# Two Binder Helices on a DinB-like Domain

The target is the DinB-like domain-containing protein from Bacillales.

Target sequence: MLKRPEQNEYDPYFSRYIELVPEDDILAFLERQRNRINGFFGHLSEEQGSHHHVWGKWSFKEVLGHISDSERVMSYWMLSVARGDTMKLLGYDQDIYVNNGRFGEHTIPELLVDFEAVRQATRTLLTTIAETDWLRVGHVVNKAVTARSLLYVMVGHTEHHLHVIQQQFGRKPEGCRML

Starting binder: GEEEKKKLMMMAMDVMEFAMEMLKNFMKYAMELLEEGGEEELKELMKDEKEFMKIWMGAMKTVMEKLEKVNQ

In silico complex, binder last:
């Protein structure tokens, strides 16, 4: 079972997302998270998926697309650090990705297929990383972080968006700012 | 098989927990607005109530579909 990172494994910059991941088995949690994504988004009508609600900046389709895009980016960070690459990794502008992703031009089933493919690639990537490689340190946005901390950041970022849906309906939320 | 039924039950439970927390938080926010005298924000929230219920019922439909498959 993959152990939760110690606080000294990551810059406090990452704590916000890591803290959203429970103490449970993270592999089991990935499956539970997948269940919630499929169950919630899977019954949205196309109109519901495309609507920009007063409480949210992005439509549900845009949130789902953002989750998939962000997992691609953060799994690349995790891959790079776990493989021992010493390159300093850059952040990305999530608003540019959502604006140019045109997620509203896709159906909910199409966006879910993409999420499934991304999550499956993440799962198989995890199987290739040795226990000692999880402790390798890299730099993302000039902040030190271990490979296993980046797994928790990635999972916690998705959890953040599920919490926003769950907790902020009807409120005027602040946008997601990840790196 | 039994492994498939356990997986379906877990899927149903995960979605149920998510949906119930959504409802709890929606109602909690409405109560906060009522208590704090946020009349304009409460009016805006109540315009969203019908859409919230449609979305919430969609999630519950997933739960019911998984539970029906468990009984097969």
């Amino acid at each position: 079972m993959l152990k939760r990172p110690e606080q000294n494994e990551y810059d406090p910059y990452f704590s916000r997302y890591i803290e959203l991941v429970p103490e449970d088995d993270i592999l089991a949690f990935l499956e539970r998270q997948r269940n919630r994504i499929n169950g919630f988004f899977g019954h949205l009508s196309e109109e519901q998926g495309s609507h920009h609600h007063v409480w949210g900046k992005w439509s549900f389709k845009e949130v789902l697309g953002h989750i998939s895009d962000s997992e691609r980016v953060m799994s690349y960070w995790m891959l790079s650090v776990a493989r021992g690459d010493t390159m300093k990794l850059l952040g990305y502008d999530q608003d540019i990705y959502v604006n140019n992703g045109r997620f509203g031009e896709h159906t909910i089933p199409e966006l879910l297929v993409d999420f499934e493919a991304v999550r499956q690639a993440t799962r198989t990537l995890l199987t290739t990383i040795a226990e000692t490689d999880w402790l390798r340190v890299g730099h993302v946005v000039n902040k030190a972080v271990t490979a296993r901390s980046l797994l928790y950041v990635m999972v916690g970022h998705t959890e953040h968006h599920l919490h926003v849906i769950q907790q902020q309906f009807g409120r005027k939320p602040e946008g997601c700012r990840m790196l | 098989g039994e492994e498939e039924k356990k997986k379906l039950m877990m899927m149903a439970m995960d979605v149920m927990e998510f949906a119930m927390e959504m409802l709890k938080n929606f109602m909690k926010y409405a109560m906060e607005l009522l208590e704090e005298g946020g009349e304009e924000e409460l009016k805006e929230l109540m315009k969203d109530e019908k859409e919230f219920m449609k979305i919430w019922m969609g999630a519950m439909k997933t739960v019911m579909e998984k539970l029906e498959k468990v009984n097969q």

Nothing here was measured: every complex is a predicted structure, and every edit is judged by how well its modelled interface scores.

## Helix 1 and helix 2 against Phe40 and Phe169

Step 1 makes the edits M22K + L45I + F52L, and the combination is strongly disfavored by the calculation. In the template, Met22 on binder helix 1 rests on the target's Phe40 and Gln166. On helix 2, Phe52 covers the target's Phe169, while Leu45 only grazes Phe169 and Gly170. The variant has no dependable predicted placement, so its new contacts cannot be read. One likely cost is the charge that lysine brings to a greasy spot beside Phe40.

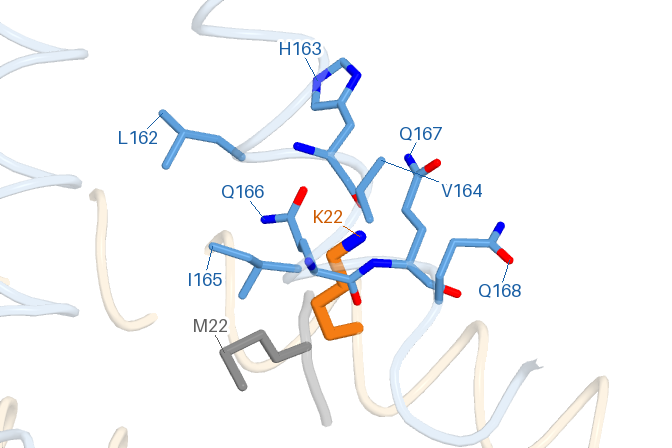
M22K, with the variant laid onto the earlier design's pose: old side chain gray, new one orange, and target residues, including Gln166, blue. These views use one predicted model apiece and draw its polar contacts as dashes; some don't hold up in repeat predictions, and the text doesn't count them.

In step 2 the edits are I55V + W56F, on helix 2. The calculation disfavors the pair, and the template stands. Ile55 sits among the target's Phe40, Leu44, Phe60 and Phe169; Val55 keeps all of these except Phe60. Residue 56 has no steady target contact before or after. The lost contact fits valine's smaller size, but it does not settle which edit carries the cost.

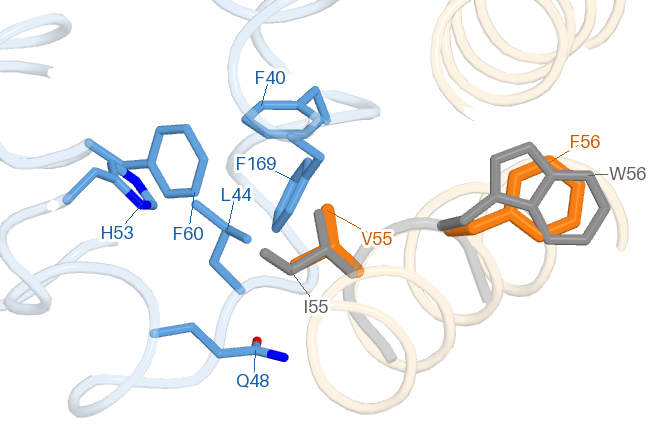
I55V + W56F, drawn with target residues including Phe40, Leu44, Phe60 and Phe169.

Step 3 turns to helix 1 with M22L + N25P + F26L, a set strongly disfavored by the calculation. The template's Asn25 side chain hydrogen-bonds to the backbone of the target's Gln166 and lies on Gln167, with Met22 on Phe40 and Gln166 and Phe26 on Phe169. No reliable pose emerges for the variant. Proline is a probable culprit, since it fits poorly within a helix and has no side-chain group to replace asparagine's hydrogen bond.

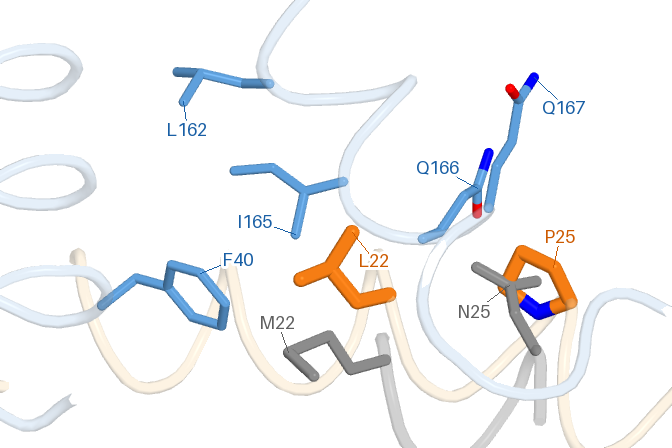
M22L + N25P, drawn with target residues including Phe40, Gln166 and Gln167.

Step 4 combines N25L + L45N + K54H. Again the calculation strongly disfavors the change, and again the variant cannot be placed with confidence. Asn25 gives up its place at the target's Gln166 and Gln167; Leu45 and Lys54 had only light contacts, with Phe169 and Gly170 and with Gln48 respectively. Leucine cannot make asparagine's side-chain hydrogen bond, which may explain part of the loss.

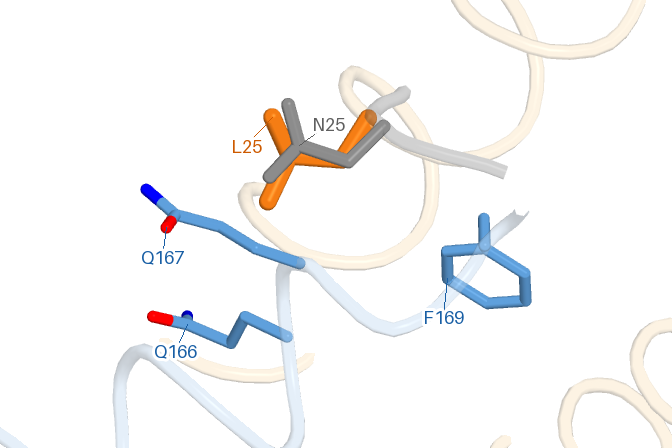
N25L, drawn with the target's Gln166, Gln167 and Phe169.

## The Arg32–Asn35 edge and the helix 2 contacts

Step 5 edits the early part of helix 1 with M10Q + M11E. The calculation favors the pair, which becomes the template. Met10 only skims the target's Asn35; Gln10 lightly touches both Arg32 and Asn35. Glu11 stays against Asn35 as Met11 did, although it comes near the target's Glu31, a like charge. Elsewhere, Tyr29 gains Phe169, while Glu32 loses a salt bridge with Arg171 and Thr62 a hydrogen bond to His43. Polar side chains may suit this polar edge better than methionine, but the contacts alone do not account for the gain.

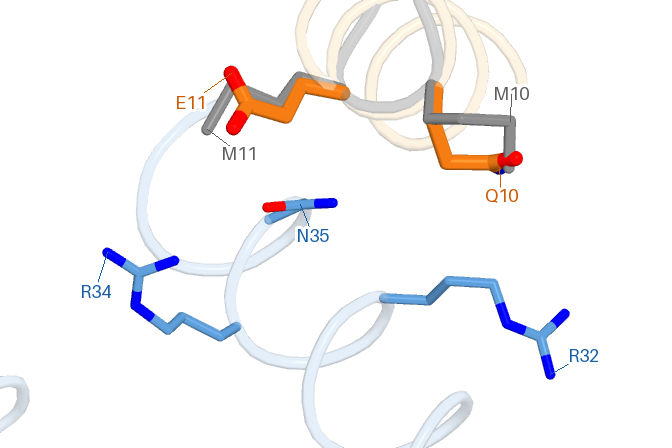
M10Q + M11E, drawn with the target's Arg32, Arg34 and Asn35.

Step 6 adds V15I + D48L + I55V to that template. This set too is favored by the calculation, and all three edits are carried forward. Ile15 still covers the target's Gly39, and Leu48 still lies on Phe169. Val55 keeps Phe40 and gains His43, but gives up Leu44, Gln48 and Phe60. Around them, Gln10 now rests on Arg32, Met22 reaches Phe169 and Phe52 reaches Phe40, while Glu11 moves clear of Glu31. Glu51 and Lys61 lose their contacts with Phe169 and His43. Leucine is plausibly a better partner for Phe169 than charged aspartate, though no variant isolates that edit.

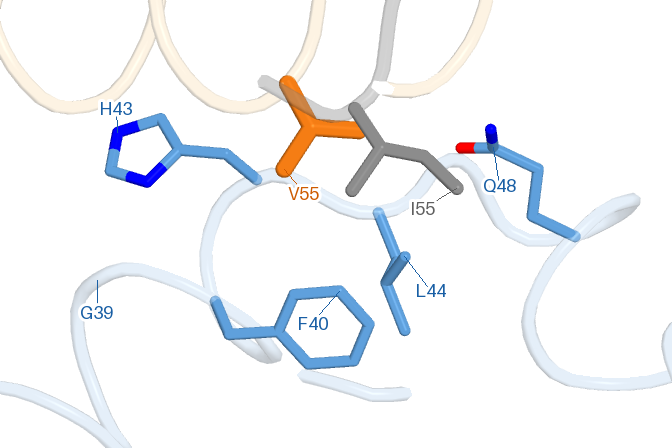
I55V, with the old binder laid onto the new pose and target residues including Phe40, His43 and Leu44 drawn.

Step 7 tests Q10E + E36L, both on helix 1, and the calculation disfavors them. Gln10 rests on the target's Arg32; Glu10 leaves it and only brushes Asn35. Glu36 forms a salt bridge with the target's Arg171, whereas Leu36 has no steady contact. Leucine has no charge to offer that arginine, a likely part of the cost.

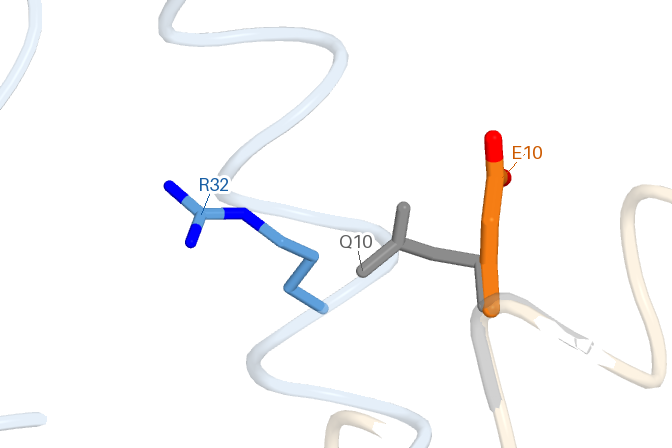
Q10E, drawn with the target's Arg32.

## From Gly39 to the Gln166 backbone

Step 8 brings together I15G + N25Q + L45I, which the calculation strongly disfavors. Gly15 no longer covers the target's Gly39, and Ile45 loses the Phe169 contact that Leu45 holds in this template. Gln25 still lies on Gln166 and Gln167, but without asparagine's hydrogen bond to the Gln166 backbone. The binder also shifts as a whole, so no single loss can be blamed. Glycine's lack of a side chain does fit the bare spot at Gly39.

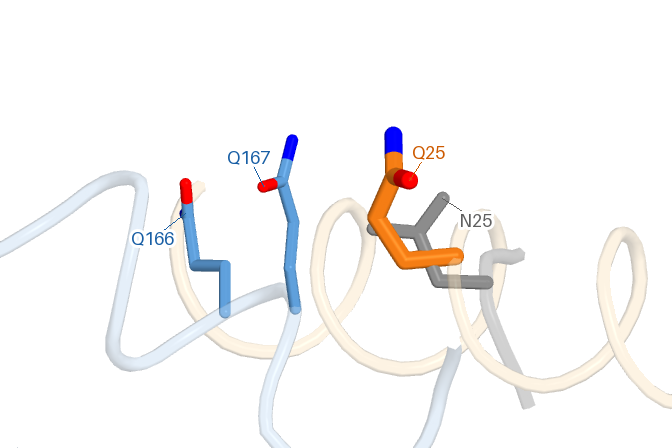
N25Q, drawn with the target's Gln166 and Gln167.

The edits of step 9, L45H + L48F + G58N, all fall on helix 2 and are disfavored by the calculation. His45 loses the target's Phe169, while Phe48 keeps it. Gly58 makes a backbone hydrogen bond to the target's His43; Asn58 only lies against that residue. Phe52 also loses His52. Histidine, more polar than leucine, may be a poorer match for Phe169.

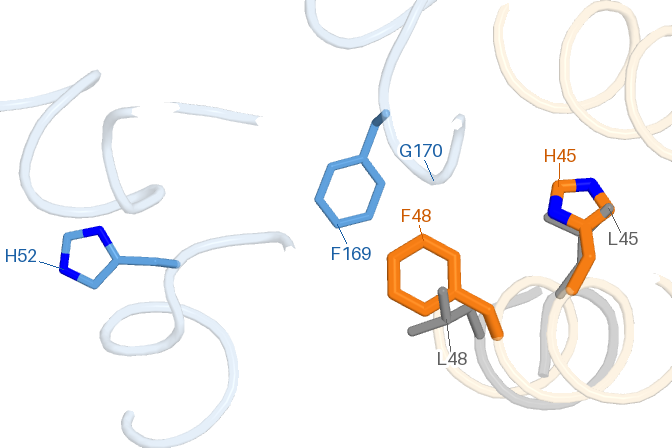
L45H + L48F, drawn with the target's His52, Phe169 and Gly170.

Step 10 spans both helices with F18Y + E51I + W56F, a combination the calculation strongly disfavors. Tyr18 keeps the target's Arg36, Phe40, Leu162 and Gln166, along with the backbone hydrogen bond to Gln166. Its side chain adds a hydrogen bond to the Leu162 backbone, but contact with Ile165 is lost. Ile51 gains His51 and Phe169, whereas Phe56 drops the Phe40 contact held by Trp56. Phe26 and Tyr29 also come off Phe169. Tyrosine's polar hydroxyl may sit uneasily in this largely greasy pocket, even with its extra hydrogen bond.

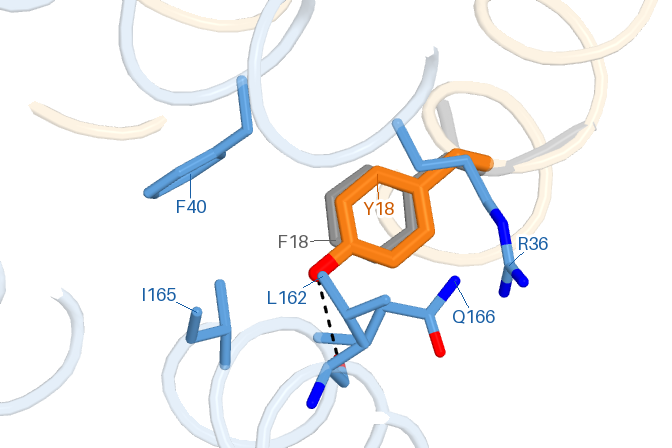
F18Y, drawn with the target's Arg36, Phe40, Leu162, Ile165 and Gln166.

## His43, Phe40 and Gln166

Step 11 applies E11Q + T62R + V70I. The outcome is strongly disfavored by the calculation, with no trustworthy arrangement of the complex. In the template, Glu11 lies on the target's Asn35 and Thr62 hydrogen-bonds to His43; Val70 has no steady contact to lose. Arginine is far larger than threonine and may crowd the space near His43.

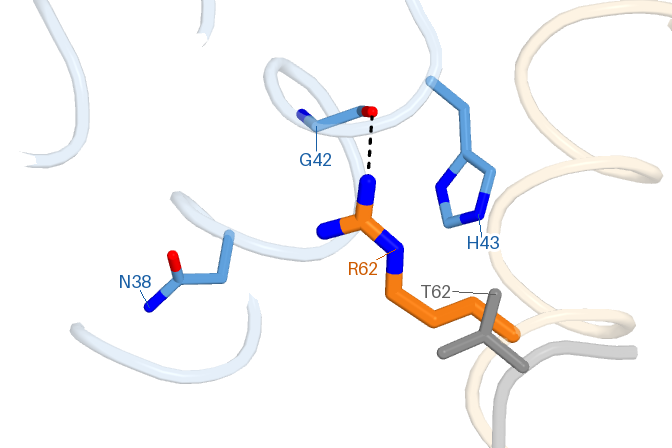
T62R, drawn with the target's Asn38, Gly42 and His43.

Step 12 exchanges three interface residues through F26Y + V55H + W56K, and the calculation strongly disfavors the result. Phe26 covers the target's Phe169, Val55 touches Phe40 and His43, and Trp56 lies on Phe40. The variant's pose is too uncertain to show what replaces them. Putting polar histidine and charged lysine near Phe40 is a reasonable suspect.

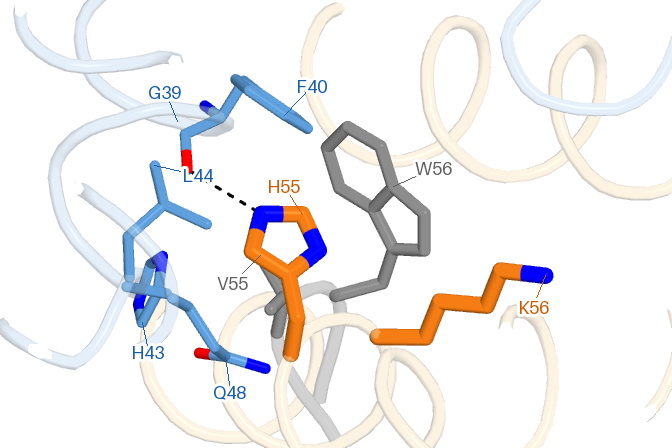
V55H + W56K, drawn with target residues including Phe40, His43 and Leu44.

Step 13 returns to helix 1 with E21Q + N25L + F26W, which is disfavored by the calculation. Gln21 stays on the target's Gln166, as Glu21 did. Leu25 still lies on Gln166 and Gln167 but lacks the hydrogen bond to the Gln166 backbone. Trp26 merely grazes Gln166 and Phe169, where Phe26 sits firmly on Phe169. The missing hydrogen bond follows from leucine's nonpolar side chain and probably contributes.

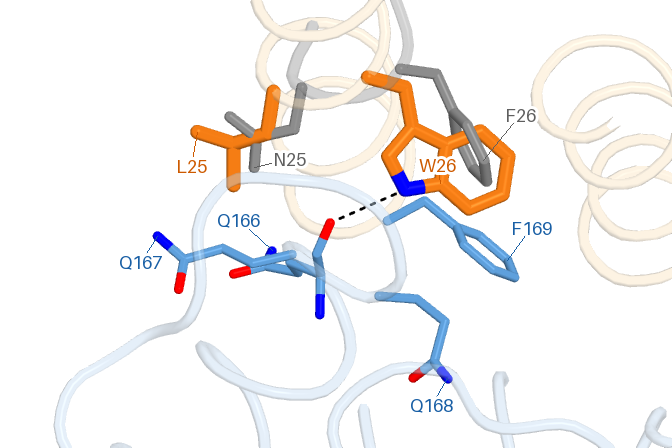
N25L + F26W, drawn with the target's Gln166, Gln167, Gln168 and Phe169.

## The Phe169–Gly170 loop and its surroundings

With step 14 come L45Y + L48F, and the calculation strongly disfavors them. Tyr45 has only light contact with the target's Phe169 and Gly170, weaker than Leu45's hold on Phe169. Phe48 stays on Phe169, while Asn25 loses its packing against Gln166. Tyrosine may simply be too bulky for leucine's place.

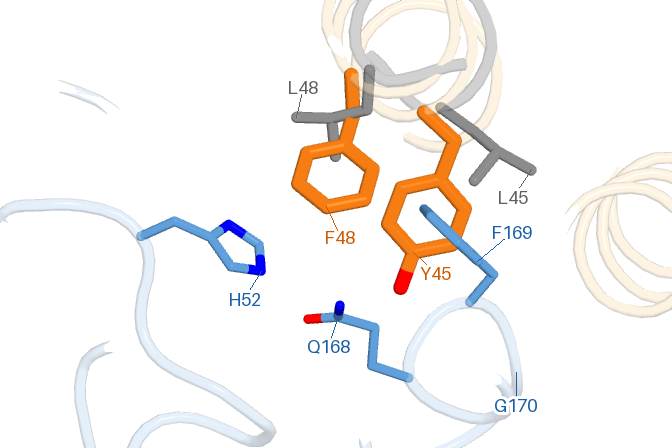
L45Y + L48F, drawn with the target's His52, Gln168, Phe169 and Gly170.

Step 15 makes the edits L48E + F52V on helix 2. They are strongly disfavored by the calculation. Glu48 barely meets the target's Phe169. Val52 keeps Phe169 but loses Phe40, His52 and Phe60, all touched by Phe52. On helix 1, Met22 gains Ile165, yet Phe18 loses its backbone hydrogen bond to Gln166 and Asn25 its packing there. Valine is probably too small to fill phenylalanine's place.

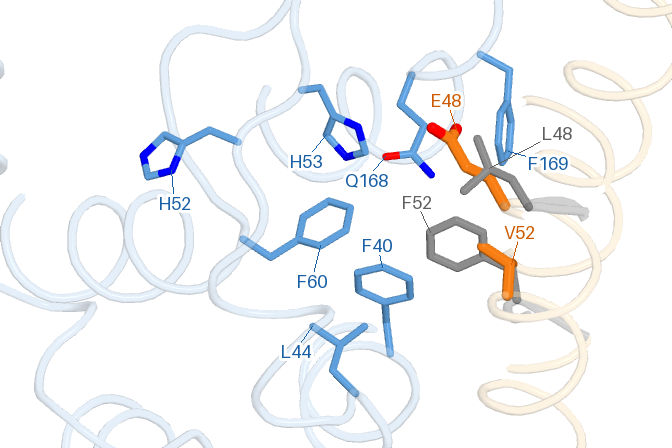
L48E + F52V, drawn with target residues including Phe40, His52, Phe60 and Phe169.

Step 16 introduces E11T + F18Y + A59N, a set the calculation strongly disfavors without settling on a pose. The template's Glu11 lies on the target's Asn35, Phe18 fills the pocket of Arg36, Phe40, Leu162, Ile165 and Gln166, and Ala59 rests on Gly39 and His43. Asparagine is larger than alanine and might crowd that last site, but the three edits cannot be separated.

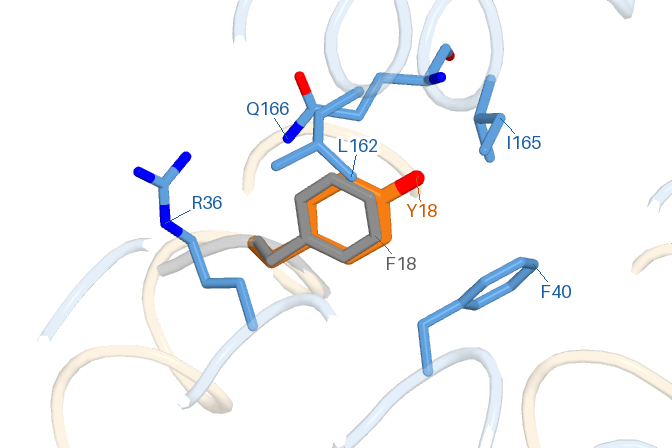
F18Y, with the variant laid onto the earlier design's pose and the target's Arg36, Phe40, Leu162, Ile165 and Gln166 drawn.

Step 17 pairs Y29W + L48D, and the calculation strongly disfavors the pair. Trp29 keeps the target's Gly170 and gains Arg171, but loses Phe169. Asp48 only skims Phe169. Glu11 again nears the target's Glu31, and Phe52 loses Phe40 and His52, while Glu51 and Val55 gain Phe169. Aspartate's charge is a poor match for an aromatic ring, which may explain some of the cost.

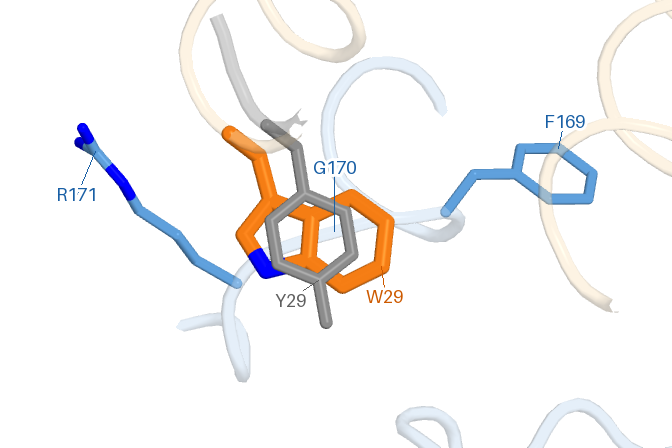
Y29W, drawn with the target's Phe169, Gly170 and Arg171.

## The complete interface

The best design overall is the template set at step 6. It differs from the start by M10Q + M11E + V15I + D48L + I55V, and the calculation strongly favors it over the starting binder.

Final binder: GEEEKKKLMQEAMDIMEFAMEMLKNFMKYAMELLEEGGEEELKELMKLEKEFMKVWMGAMKTVMEKLEKVNQ

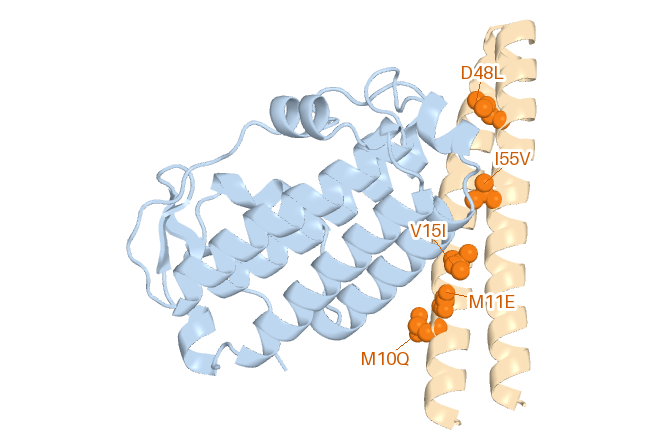
The whole final complex, with the target pale blue, the binder pale orange, and side chains that differ from the start shown as orange spheres.

## What this target wants from a binder

The predictions favor a greasy core flanked by a few exact polar contacts. On helix 1, Phe18 fills the pocket around the target's Phe40, Leu162 and Ile165, and both sets containing tyrosine there are disfavored. Met22 and Phe26 extend this surface towards Phe169; every set that changes either one fares worse.

On helix 2, the predictions favor leucine at 45 and 48, phenylalanine at 52, valine at 55 and tryptophan at 56. At 48, the sets with an acidic residue fare much worse. Phenylalanine keeps the Phe169 contact, yet both sets containing it also lose. Valine at 55 appears in one disfavored set and one favored set, so its value seems to depend on its surroundings.

Among the polar positions, Asn25 stands out: proline, leucine and glutamine all appear there only in disfavored sets, and neither leucine nor glutamine keeps its hydrogen bond to the Gln166 backbone where a pose can be read. Glu36 suits the target's Arg171. Near Arg32 and Asn35, Gln10 and Glu11 are favored together, though the contacts do not fully show why. Small residues at 58 and 59, and threonine at 62, are best kept beside Gly39 and His43.

What to avoid, on these predictions, is charge against Phe40 or Phe169, bulk at the small positions, and loss of the Asn25 hydrogen bond. Most edits were tried in company, so these remain leanings of the model rather than proven rules for single residues.